Interviewer: An arginine juts from a helix of the target, an Mth938-like domain-containing protein from Alphaproteobacteria, beside a partly hydrophobic patch of strands. The binder is a nanobody, numbered sequentially along its chain.

Target: MRSVPEVSERFLPERALIDSYGNGGFRFAGMSHQGSLLILADGMHAWRPGRFADVGLADFATVLSAGKQPAFLLFGTGATMHLPSPHLMQAFAEAGTALEAMTTGAAVRTYNILLAEKRDVAAALLAVELAR

Starting binder: QVQLVESGGGLVQAGDSLRLSCAASGLTSSILLMGWFRQAPGREREFVASIFLGSGHTYGTDSVKGRFAISRDNAKNTMYLQMNSLKPEDTAVYYCAALAEGGYDDGYAYWGQGTQVTVSS

This is the structural model for those sequences.
Amino acid sequence: MRSVPEVSERFLPERALIDSYGNGGFRFAGMSHQGSLLILADGMHAWRPGRFADVGLADFATVLSAGKQPAFLLFGTGATMHLPSPHLMQAFAEAGTALEAMTTGAAVRTYNILLAEKRDVAAALLAVELAR
Amino acid sequence: QVQLVESGGGLVQAGDSLRLSCAASGLTSSILLMGWFRQAPGREREFVASIFLGSGHTYGTDSVKGRFAISRDNAKNTMYLQMNSLKPEDTAVYYCAALAEGGYDDGYAYWGQGTQVTVSS
């Protein structure tokens, strides 16, 4: 049986700059996505968690799965910065992926900078109501 | 008034080393990411290296890999670029840039005025 990590719906087969965010979603590549966003080497994906309290290790399975893990993941924790749980931090340390927690606004800005520099950037972004 | 102040530039011979510093002051929030850029005459500004101040994770462009090392001192809000085995093609004005928590602007919000590095053959 081919076992594929649980992967949210992929919107694009490649990364795109985030044009705007807020109202519970993100706008990129001429489209609007309601909900949280997961960005990997293979594109832009819907991401399950709506709030930091809902985030669990399973939500990062595709980031941490065997093969090519990114060197780091930008983690937009919502309107305010939240520290990841010790279990999540341990899992990322064991996988060799640096977890960079910050507000979603900071993560969007950092993501766009790094993508424009053509760097291999990954991000997991909780949606927020107000852009900051 | 946020200020980034570079220091450590100068005129050196090929093969020499230099250490650049970028000190941040006047911040109302934590700096998340700092980077070095350079611009040689007649060329576009190019990315050199960056560091996440929280984790210490670093990245450098291929042209400087193995020769330049970026580091930080979070207590002083200061980033460093150690430049070894300098080549004439490293001649440029070097700029530091920073992204801080809580900003509203796109991109790196803060930039230094630059420091000249000149490497003679």

How do they meet?

Designer: All structures and outcomes here are model predictions, untested by experiment. The binder's CDR2 covers the strands around target Phe72 and Glu100, while CDR3 lies along the helix bearing target Arg109 and Ile113. Mutations always refer to the binder, and each variant is compared with the reference, the best design so far.

Interviewer: What does Glu101Arg/Gly103Ala do in CDR3?

Designer: It brings a large predicted loss. Glu101 hydrogen-bonds to target Thr103, and the Gly103 backbone to target Arg109, but the variant has no reliable placement. Added positive charge near that arginine may be unwelcome.

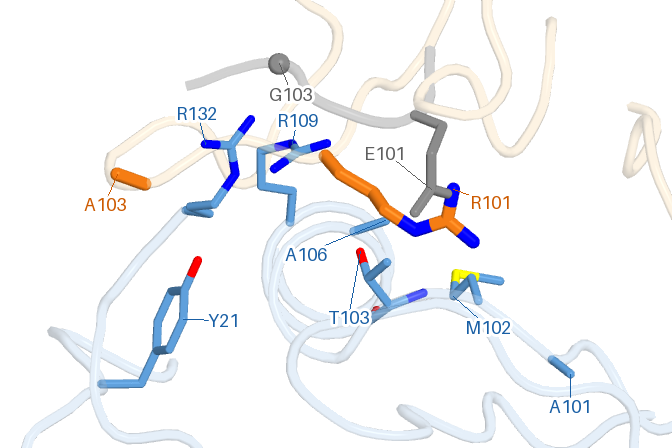
Glu101Arg/Gly103Ala overlaid on the earlier pose near target Thr103 and Arg109, with old side chains gray, new ones orange and target residues blue. Throughout, dashed lines are the polar contacts of just the one model drawn; the discussion ignores those that don't recur across predictions.

Interviewer: And Ala100Leu/Tyr104His, in the same loop?

Designer: That is less likely to bind, by the model. In the reference, the Ala100 backbone bonds to target Arg109 and Tyr104 rests against target Arg132. The variant's position is uncertain, leaving the cause unclear.

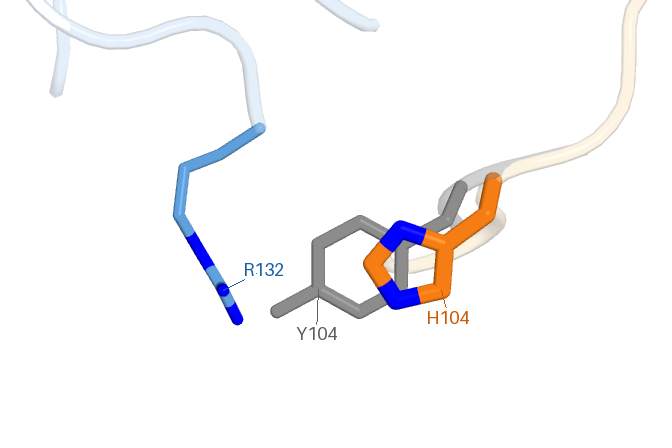
Tyr104His beside target Arg132.

Interviewer: What about Gly54Ser/Ala109Asp, in CDR2 and CDR3?

Designer: A large predicted gain makes this the reference. Neither original residue has a steady contact. Ser54 only grazes target Glu100, but Asp109 forms a salt bridge with target Arg109, which also gains a bond to the binder's Gly107 backbone. That plausibly outweighs Phe52 leaving target Thr110 and Glu101 losing a bond to target Thr103.

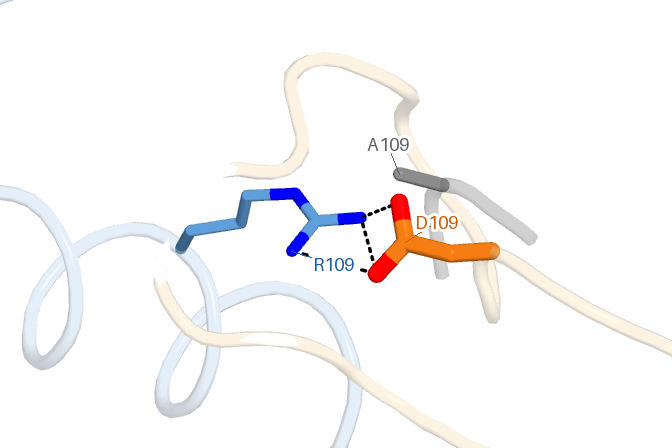
Ala109Asp with target Arg109.

Interviewer: How does Phe52Glu/Ser55Gly fare in CDR2?

Designer: The model finds it far less likely to bind, with no dependable pose. Phe52 lies against target Phe72, Leu74 and Glu100, and Ser55 hydrogen-bonds to that glutamate. Putting an acid there while removing the hydroxyl probably suits the patch poorly.

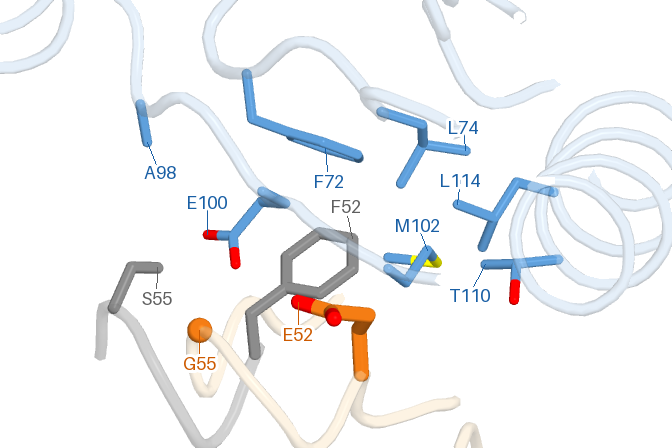
Phe52Glu/Ser55Gly near target Phe72, Leu74 and Glu100.

Interviewer: Suppose we take Ser55Thr/Asp109Tyr.

Designer: The predicted loss is large. Thr55 keeps the bond to target Glu100. Tyr109 reaches target Ile113 and Glu117, but the salt bridge disappears, along with backbone bonds from binder Ala100, Asp105 and Gly107 to target Arg109. The aspartate may therefore organize the loop.

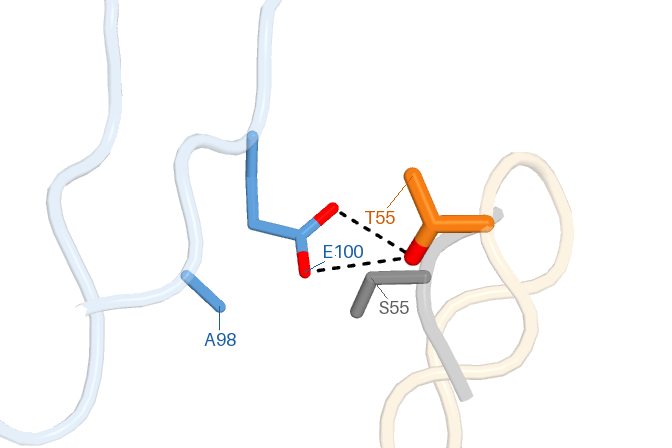
Ser55Thr near target Ala98 and Glu100.

Interviewer: What comes of Asp106Asn/Tyr108Trp in CDR3?

Designer: It is more likely to bind, by the model, and becomes the reference. Position 106 skims target Ile113 either way. Trp108 retains the tyrosine's hydrogen bond to target Glu117, though not its packing on Ile113, and binder Ser54 now bonds to target Glu100. These shifts don't clearly explain the gain.

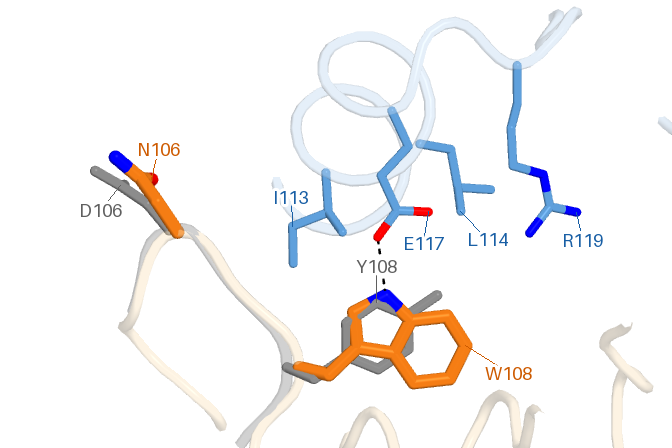
Asp106Asn/Tyr108Trp near target Ile113 and Glu117.

Interviewer: Back in CDR2, Ser50Arg/Phe52Tyr?

Designer: That gives a large predicted loss and no settled pose. Ser50 hydrogen-bonds to target Arg119, so an arginine there could repel it. Tyr52 would also bring a hydroxyl toward the hydrophobic target Phe72 and Leu74.

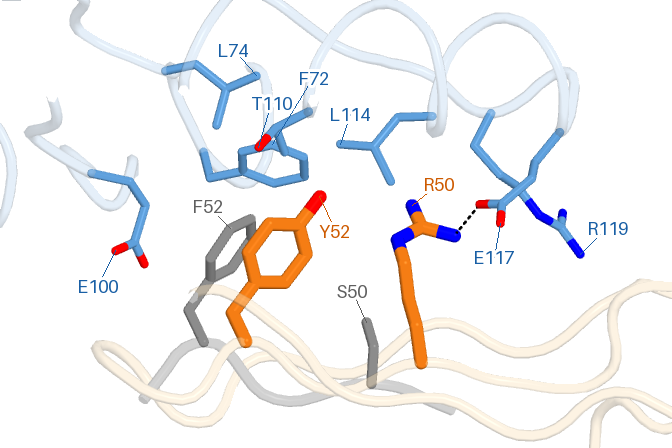
Ser50Arg/Phe52Tyr near target Phe72, Leu74 and Arg119.

Interviewer: And His57Phe/Tyr59Phe, also in CDR2?

Designer: This pair is a predicted gain and is carried forward. Phe57 covers target Ala71, Phe72 and Ala98, as the histidine does. Phe59 keeps the tyrosine's contact with target Arg119 and adds Phe72 and Leu114. Binder Ser50 loses its bond to Arg119, but less polar rings seem to suit this surface.

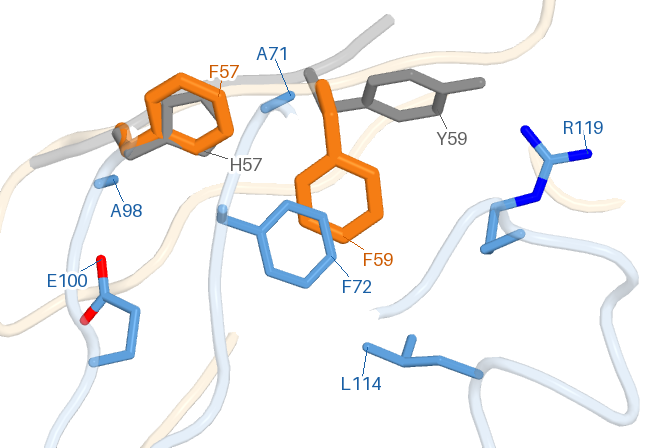
His57Phe/Tyr59Phe among target Ala71, Phe72, Leu114 and Arg119.

Interviewer: What happens with Phe52Leu/Phe57Leu?

Designer: Binding becomes much less likely, by the model. Leu52 loses target Phe72 and Leu74, keeping only Glu100, while Leu57 holds Phe72 but loses Ala71 and Ala98. New packing elsewhere doesn't compensate, suggesting that ring size and shape matter beyond hydrophobicity.

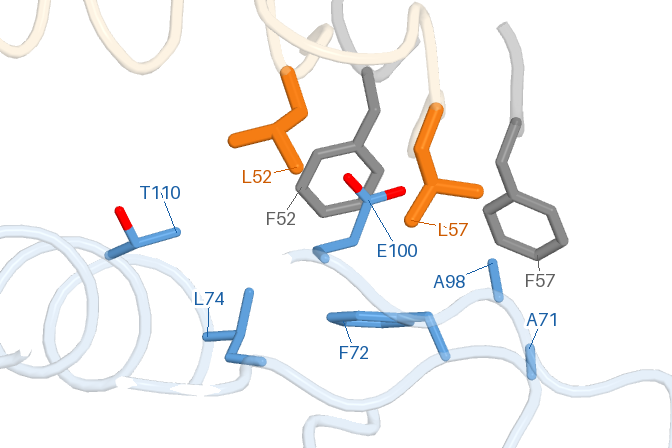
Phe52Leu/Phe57Leu near target Ala71, Phe72, Leu74 and Glu100.

Interviewer: How about Phe52Tyr/Leu99Ile, spanning CDR2 and CDR3?

Designer: It is a large predicted loss, without a trustworthy pose. Leu99 sits against target Ile113, where a differently branched side chain might fit poorly. Both variants with Tyr52 lose, which casts suspicion on its hydroxyl, though neither isolates it.

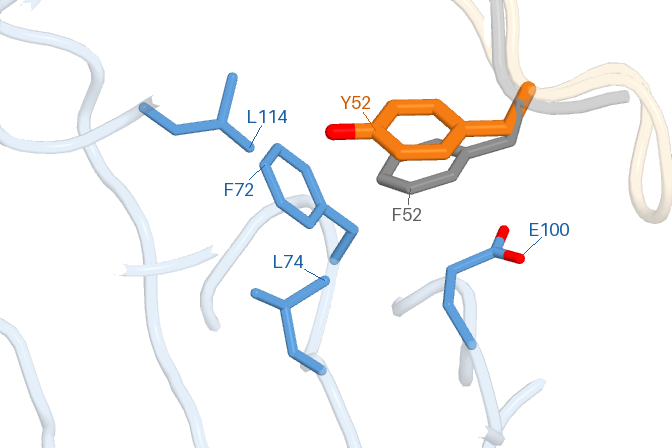
Phe52Tyr overlaid on the earlier pose near target Phe72 and Leu74.

Interviewer: And Leu32Tyr/Ser54Val, in CDR1 and CDR2?

Designer: The model rates it less likely to bind. Leu32 only brushes the target, whereas Tyr32 packs against and hydrogen-bonds to target Thr110. Valine, however, cannot keep Ser54's bond to target Glu100, which may be the greater cost.

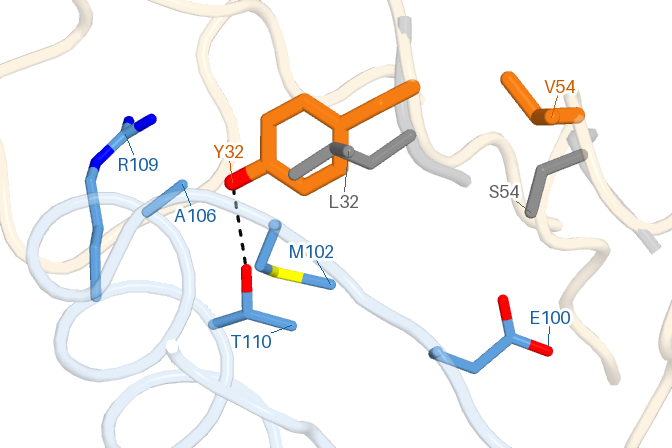
Leu32Tyr/Ser54Val near target Glu100 and Thr110.

Interviewer: Where does Phe59His/Asp109Tyr land?

Designer: At a large predicted loss. His59 gives up target Phe72 and Leu114 and scarcely reaches Arg119, although binder Ser50 regains its bond there. Tyr109 finds no lasting partner, and again the salt bridge and neighbouring backbone bonds to target Arg109 vanish.

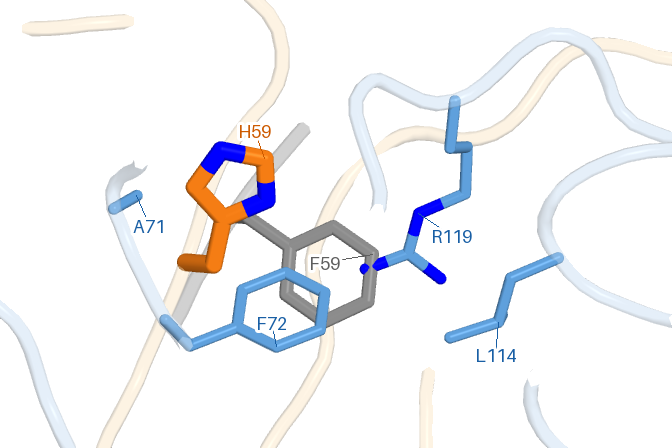
Phe59His near target Phe72, Leu114 and Arg119.

Interviewer: What of Gly102Val/Gly107Leu in CDR3?

Designer: It yields a predicted gain and takes over as the reference. Val102 lightly touches target Arg109, where the glycine has no steady contact, and Leu107 preserves the backbone bond to it. Binder Gly103 loses its bond to that arginine, and Trp108 its bond to target Glu117. Contacts don't explain the gain, but replacing glycines may stiffen the loop.

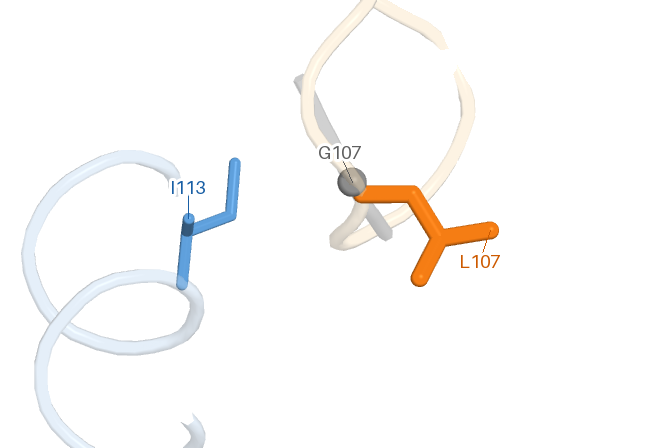
Gly107Leu beside target Ile113.

Interviewer: Consider Phe59Arg/Trp108His.

Designer: It is far less likely to bind, by the model, which cannot place it reliably. Arg59 would put positive charge beside target Arg119 in place of a hydrophobic ring. His108 also offers less surface than Trp108, which in this reference leans on target Ile113.

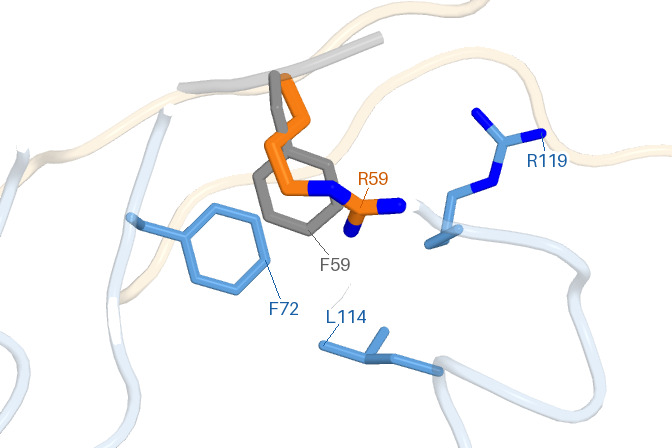
Phe59Arg overlaid on the earlier pose near target Phe72, Leu114 and Arg119.

Interviewer: And Gly103Tyr/Asp105Arg, both in CDR3?

Designer: A large predicted loss follows. Both new residues bond to target Arg109 through their backbones, a contact Gly103 lacks in this reference. But Asp105's salt bridge with that arginine gives way to a like charge, which probably costs more.

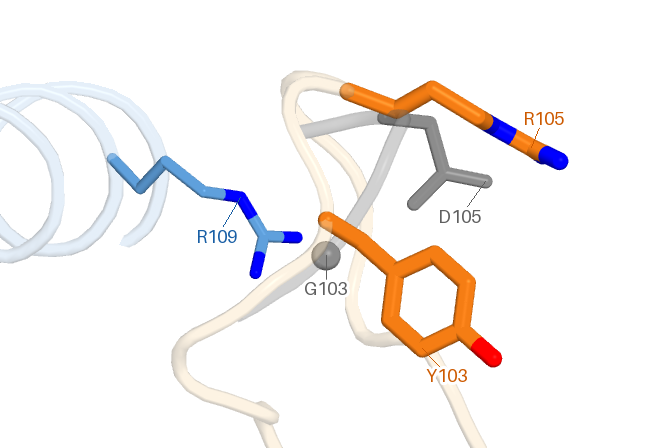
Gly103Tyr/Asp105Arg around target Arg109.

Interviewer: What does the model make of Phe52Val/Asp109Ala?

Designer: It predicts a large loss, with no clear pose. Valine is probably too short to span target Phe72 and Leu74, and alanine cannot form the salt bridge to target Arg109.

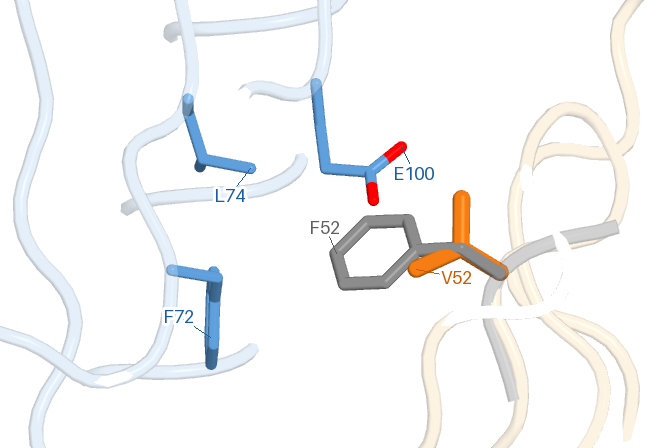
Phe52Val overlaid on the earlier pose near target Phe72, Leu74 and Glu100.

Interviewer: How does Phe57Tyr/Asp105Ser compare?

Designer: It is less likely to bind, by the model. Tyr57 keeps the contacts with target Ala71, Phe72 and Ala98. Ser105 keeps the backbone bond to target Arg109 but not the salt bridge, so the missing charge is the likelier cause.

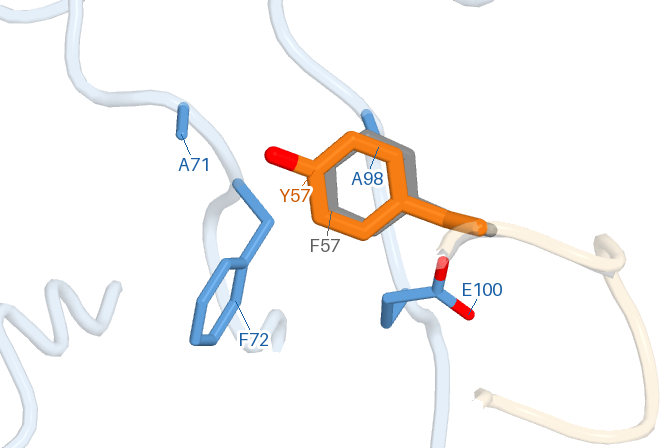
Phe57Tyr near target Ala71, Phe72 and Ala98.

Interviewer: And Asp105Glu/Asp109Glu?

Designer: The result is a large predicted loss. Glu109 still forms a salt bridge with target Arg109, while Glu105 retains only the backbone bond. Charge is unchanged, so the longer side chains presumably fit less well.

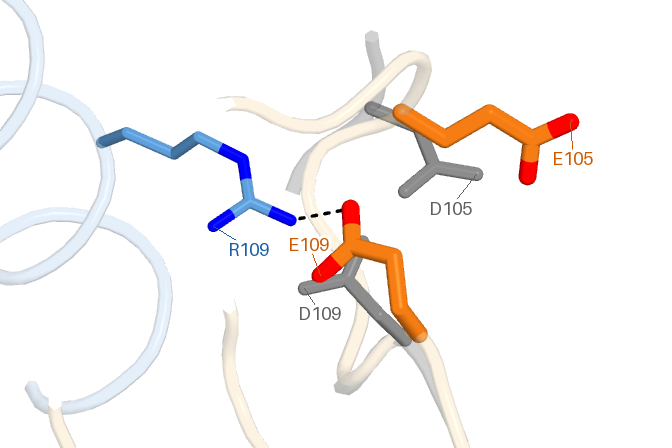
Asp105Glu/Asp109Glu around target Arg109.

Interviewer: Which design comes out best overall?

Designer: The one carrying Gly54Ser/His57Phe/Tyr59Phe/Gly102Val/Asp106Asn/Gly107Leu/Tyr108Trp/Ala109Asp. By the model, it is far more likely to bind than the start, and its interface is predicted with confidence.

Its sequence: QVQLVESGGGLVQAGDSLRLSCAASGLTSSILLMGWFRQAPGREREFVASIFLSSGFTFGTDSVKGRFAISRDNAKNTMYLQMNSLKPEDTAVYYCAALAEVGYDNLWDYWGQGTQVTVSS

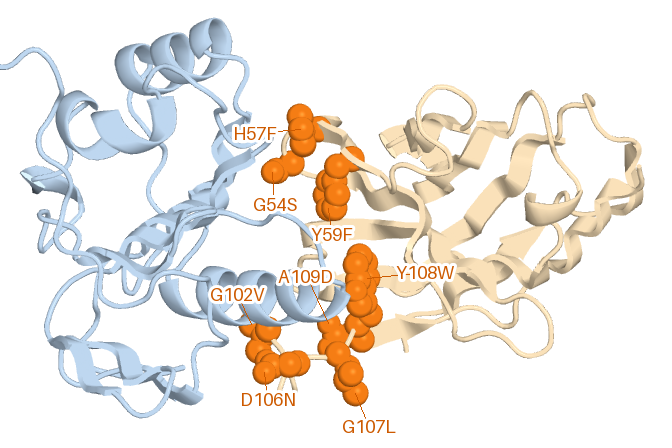
The final complex, target pale blue and binder pale orange, with side chains that differ from the start as orange spheres.

Interviewer: So what does this target want from a binder?

Designer: The predictions favor short acids at binder positions 105 and 109 to pair with target Arg109, supported by backbone bonds from Ala100 and Leu107. They favor phenylalanines at binder positions 52, 57 and 59 around target Phe72, and a hydroxyl at 55 for target Glu100. Hydrophobic Leu99 and Trp108 cover target Ile113.

Mutations come in pairs here, so individual credit is inferred. Still, the predictions argue against positive charge near target Arg109 or Arg119, against lengthening or neutralizing those two aspartates, and against smaller or more polar replacements for the phenylalanines.